Q: A loop glutamate marks this site on the MIP18 family-like domain-containing protein from Caldisericum exile. The target, possibly a single domain, is: MNELERKIIEALKKVKDPETGNDIISENLVYGFTPKEQYIKVFVSFEGSTPTCNFCKAISWTIIDKISSEIISALKEIGFETVEVVEELNPKLIYKAG

The starting antibody Fv is: VH: QVQLVQSGAEVKKPGASVKVSCKASGYTFTRYLISWVRQAPGQGLEWMGVILDPDKIMYAQKLQGRVTMTTDTSTSTAYMELRSLRSDDTAVYYCARLLIRRLDVWGQGTTVTVSS VL: DIQMTQSPSSLSASVGDRVTITCRASEDIDDAVSWYQQKPGKAPKLLIYAADRLETGVPSRFSGSGSGTDFTLTISSLQPEDFATYYCQQYYDGITFGQGTKLEIK

How do they meet?

A: That glutamate, target E19, is surrounded by heavy chain (HC) CDR-H3. CDR-H1 reaches target P18, K66 and E70, while light chain (LC) CDR-L3 meets C53, F55 and C56. Numbering is sequential along each chain, and residues without an HC or LC label are the target's. All structures and outcomes here are predictions, untested by experiment.

Q: What does LC Y92Q do in CDR-L3?

A: It is predicted to be neutral, so the starting design stays the current lead. Glutamine, like tyrosine, rests against C53 and hydrogen-bonds to F55 through the backbone, which requires no ring.

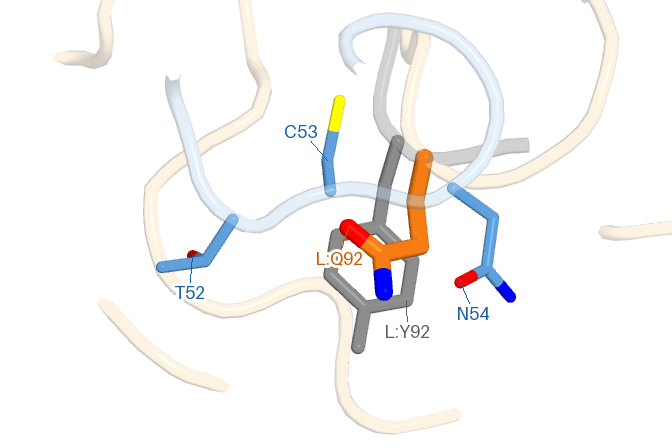
LC Y92Q near T52, C53 and N54, with the old side chain gray, the new one orange and target residues blue. Only one of the repeated predictions is pictured each time, with dashes for its possible hydrogen bonds; the text follows the consensus of the predictions, so the two can differ.

Q: And HC L52T with LC D30W?

A: Predicted affinity decreases sharply, and the pair is dropped. HC L52 in CDR-H2 only grazes I59, T62 and K66, and LC D30 in CDR-L1 grazes T52. The variant cannot be placed reliably, and such faint contacts do not explain the loss.

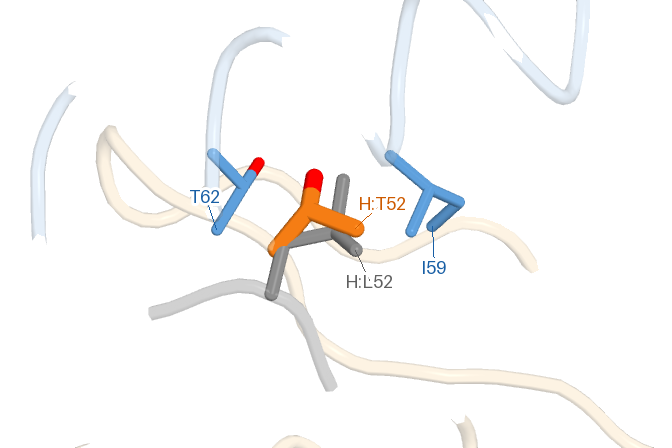
HC L52T beside I59 and T62.

Q: What about HC I100N and HC R101K in CDR-H3?

A: They give a large predicted loss, with an uncertain binding mode. HC I100 lies against E19, S60 and I63, and HC R101 forms a salt bridge with E19. Polar asparagine may suit that partly hydrophobic pocket poorly, and lysine keeps the charge with different geometry. Either could be responsible.

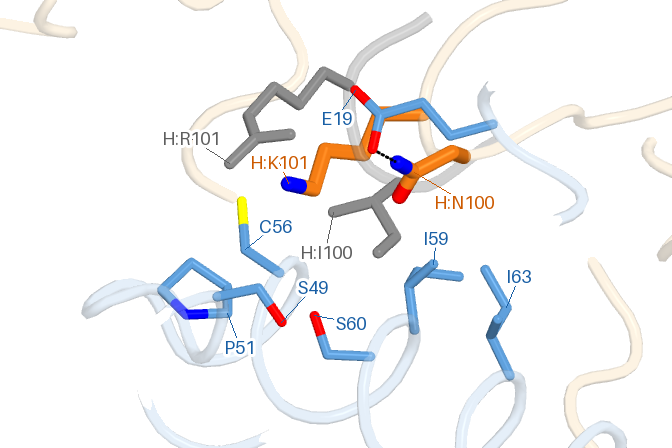
HC I100N and HC R101K near E19, S60 and I63.

Q: How do HC L99V and HC I100L fare?

A: They are predicted to be strongly deleterious, leaving no dependable pose. Both original residues press against E19, and HC I100 also hydrogen-bonds to it through the backbone. Since the replacements remain hydrophobic, shape probably matters at one or both positions.

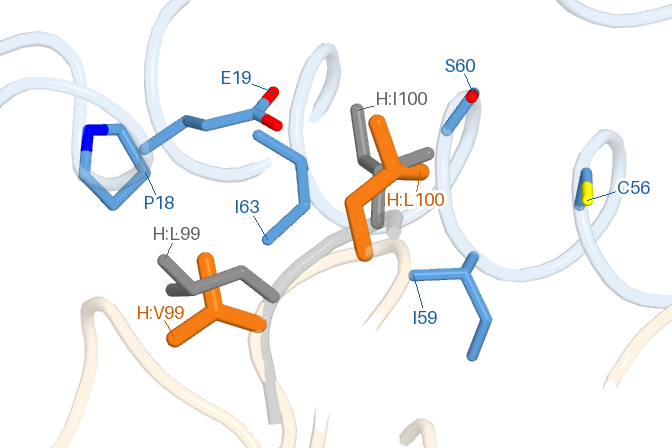
HC L99V and HC I100L near E19, S60 and I63.

Q: What happens with HC Y32T in CDR-H1?

A: It is computed to be unfavorable and is discarded. Threonine still touches P18, now joined by HC L99, but presumably covers proline less well than a flat aromatic ring does.

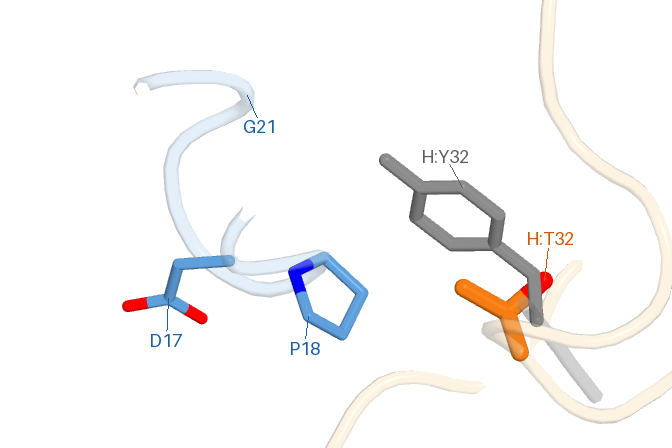
HC Y32T beside D17, P18 and G21.

Q: And HC T30F in the same loop?

A: Predicted affinity increases, making this the current lead. Threonine offers only a backbone hydrogen bond to K66. Phenylalanine keeps it and settles against K66, S69 and E70, probably benefiting from the nonpolar stems of the charged side chains.

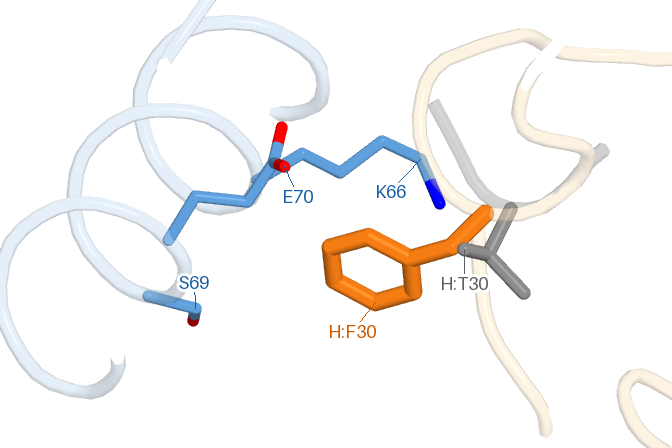
HC T30F beside K66, S69 and E70.

Q: What does HC R102E do in CDR-H3?

A: It is predicted to be highly damaging, with no trustworthy pose. Arginine forms a salt bridge with E19 and a hydrogen bond to its backbone. Glutamate cannot supply that charge pairing and would likely repel E19.

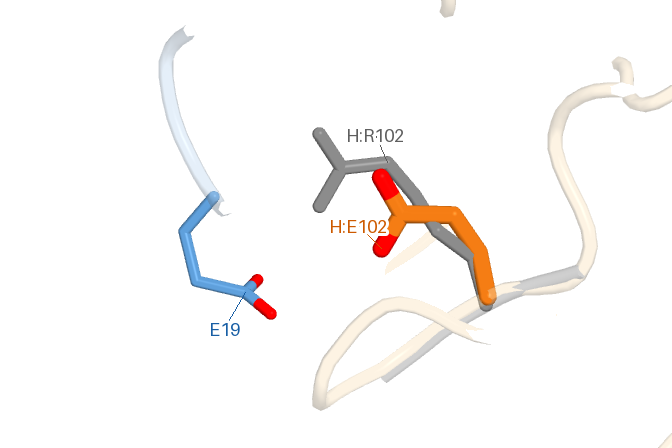
HC R102E near E19, overlaid on the earlier design's pose.

Q: And HC R102Y together with LC G94S?

A: This step brings a large predicted loss, and the complex is uncertain. LC G94 in CDR-L3 merely brushes F55, whereas tyrosine removes a positive charge beside E19. The missing salt bridge is the likelier cause, though the substitutions are not separated.

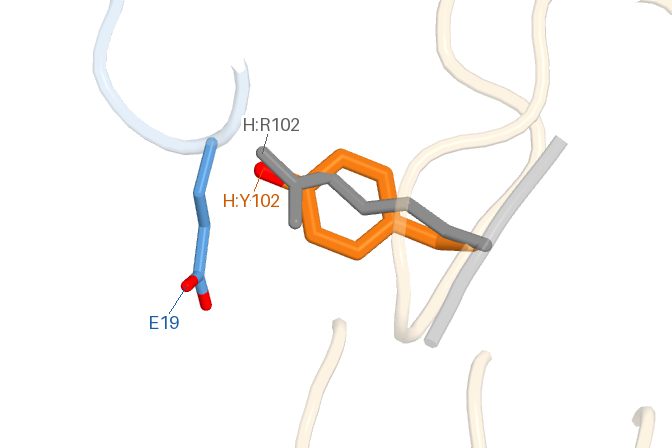
HC R102Y beside E19.

Q: What about HC R31L and HC L33A in CDR-H1?

A: The pair is computed to be unfavorable and is not kept. Leucine trades arginine's E70 salt bridge, K14 backbone hydrogen bond and K16 packing for contact with K66. Alanine loses the grip on I59 and T62. New contacts from HC V50 and HC L52 apparently cannot compensate.

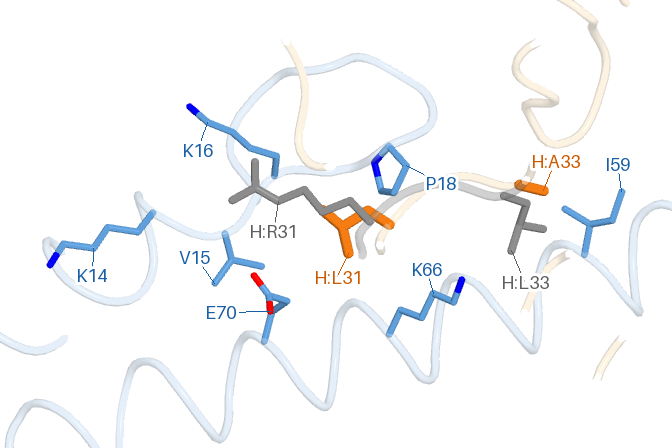
HC R31L and HC L33A near K14, K16, I59, K66 and E70.

Q: How do HC Y32K and LC Y92K fare?

A: Predicted affinity decreases steeply, and no convincing pose emerges. The tyrosines cover P18 and C53, which may be poor neighbors for charged lysines, but neither substitution can be singled out.

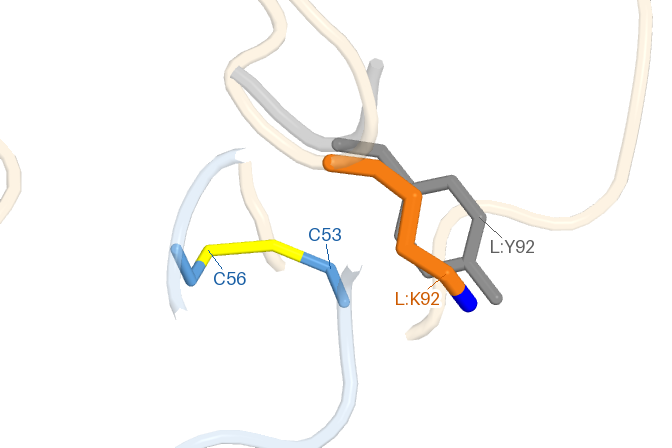
LC Y92K near C53 and C56, overlaid on the earlier design's pose.

Q: What of LC Y91R with LC G94S?

A: They are predicted to be beneficial, and both join HC T30F in the current lead. Tyrosine contacts C56, while arginine's long side chain spans F55 and C56. Serine, like glycine, only brushes F55. Elsewhere, HC L33 reaches I63, and backbone hydrogen bonds appear from HC R101 to E19 and from LC Y92 to N54. The credit belongs to the pair.

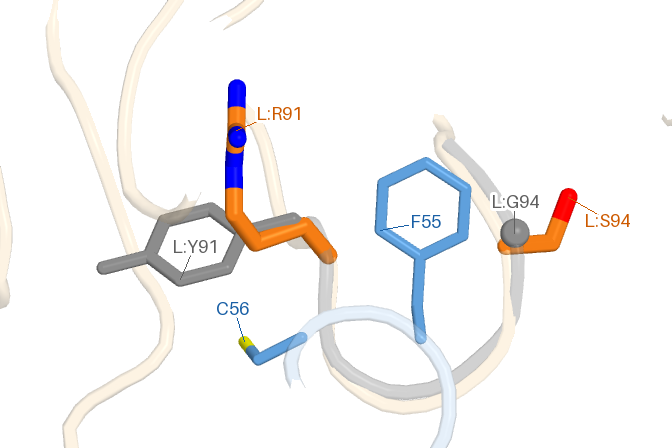
LC Y91R and LC G94S beside F55 and C56.

Q: What does LC Y92Q do in this background?

A: It gives a predicted gain and enters the current lead. Glutamine retains the C53 contact and backbone bonds to N54 and F55. HC L52 takes over T62 from HC L33, and HC R101 touches P51. The local contacts do not explain the gain, but the earlier neutral result suggests that context matters.

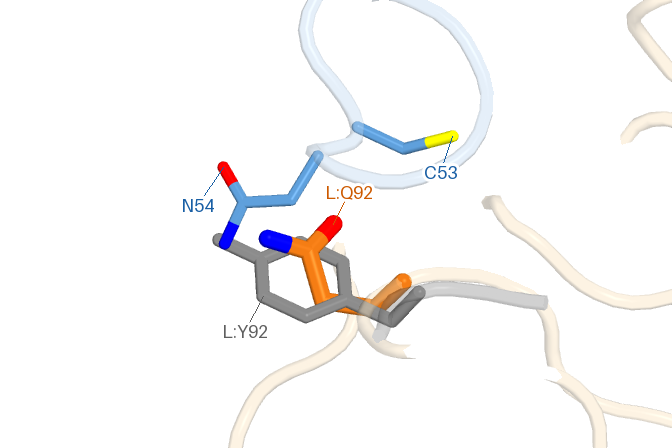
LC Y92Q beside C53 and N54.

Q: And HC Y32W with LC Q92V?

A: They are computed to be very unfavorable, with no reliable placement. Tryptophan may crowd P18, or branched valine may disturb the backbone bonds to N54 and F55.

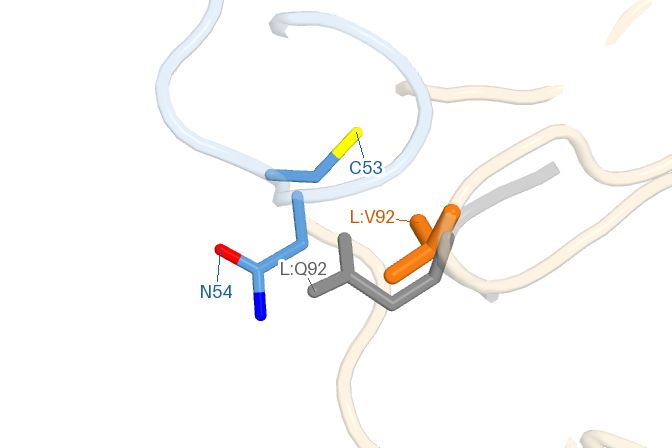
LC Q92V beside C53 and N54.

Q: What happens with HC L33T?

A: Predicted affinity decreases greatly. Leucine nestles against I59 and I63, while threonine only skims T62 and K66. CDR-H3 also loses packing on E19 and P51, despite new polar contacts elsewhere, including an HC D53 salt bridge with K66. As with alanine, a shorter side chain seems unable to fill this hydrophobic spot.

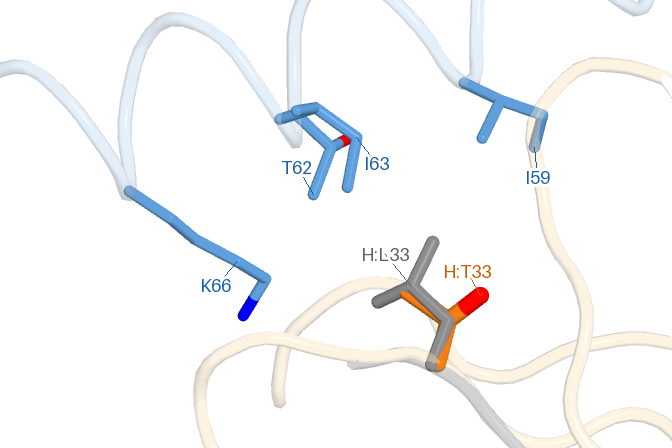
HC L33T near I59, T62, I63 and K66.

Q: And LC R91L?

A: It is predicted to be severely deleterious, so arginine stays. Leucine still touches F55 and C56, but HC L33 and HC I100 lose I63, and HC L99 loses its E19 packing. Arginine may help seat the whole Fv, though the local contacts do not show how.

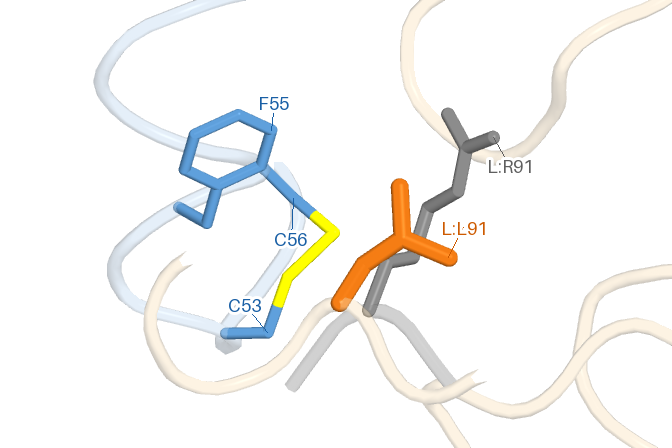
LC R91L near C53, F55 and C56.

Q: Which design is best overall?

A: The one carrying HC T30F and LC Y91R, Y92Q and G94S, which shows a large predicted gain over the start and a confidently modelled interface: VH: QVQLVQSGAEVKKPGASVKVSCKASGYTFFRYLISWVRQAPGQGLEWMGVILDPDKIMYAQKLQGRVTMTTDTSTSTAYMELRSLRSDDTAVYYCARLLIRRLDVWGQGTTVTVSS VL: DIQMTQSPSSLSASVGDRVTITCRASEDIDDAVSWYQQKPGKAPKLLIYAADRLETGVPSRFSGSGSGTDFTLTISSLQPEDFATYYCQQRQDSITFGQGTKLEIK

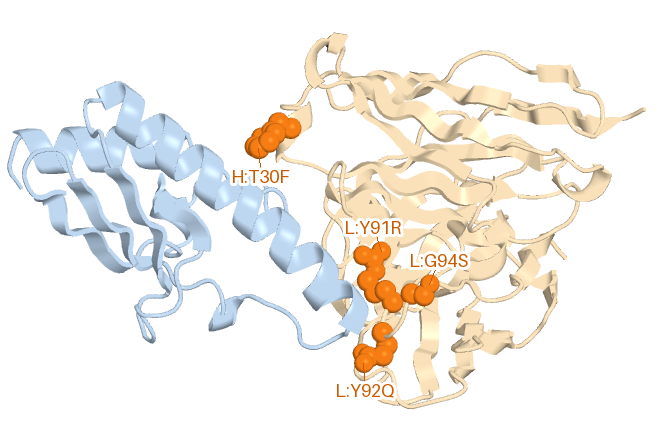
The whole final complex, target pale blue and binder pale orange, with side chains that differ from the start as orange spheres.

Q: What does this target want from a binder?

A: The predictions favor an intact CDR-H3 around E19, with positive HC R102 and closely fitting hydrophobic HC L99 and HC I100. Along the helices, they favor leucine at HC 33 against I59 and I63, and phenylalanine at HC 30 against K66 and E70, keeping HC R31 for its E70 salt bridge. P18 suits tyrosine at HC 32.

Around C53 to C56, they favor arginine at LC 91, with LC S94 alongside and glutamine at LC 92 preserving the backbone bonds. HC W47, HC M58, HC L98 and LC I95 give F55 hydrophobic cover. They disfavor removing the charge at HC 102, shrinking HC 32 or 33, placing leucine at LC 91, and reshaping CDR-H3 even with chemically similar residues.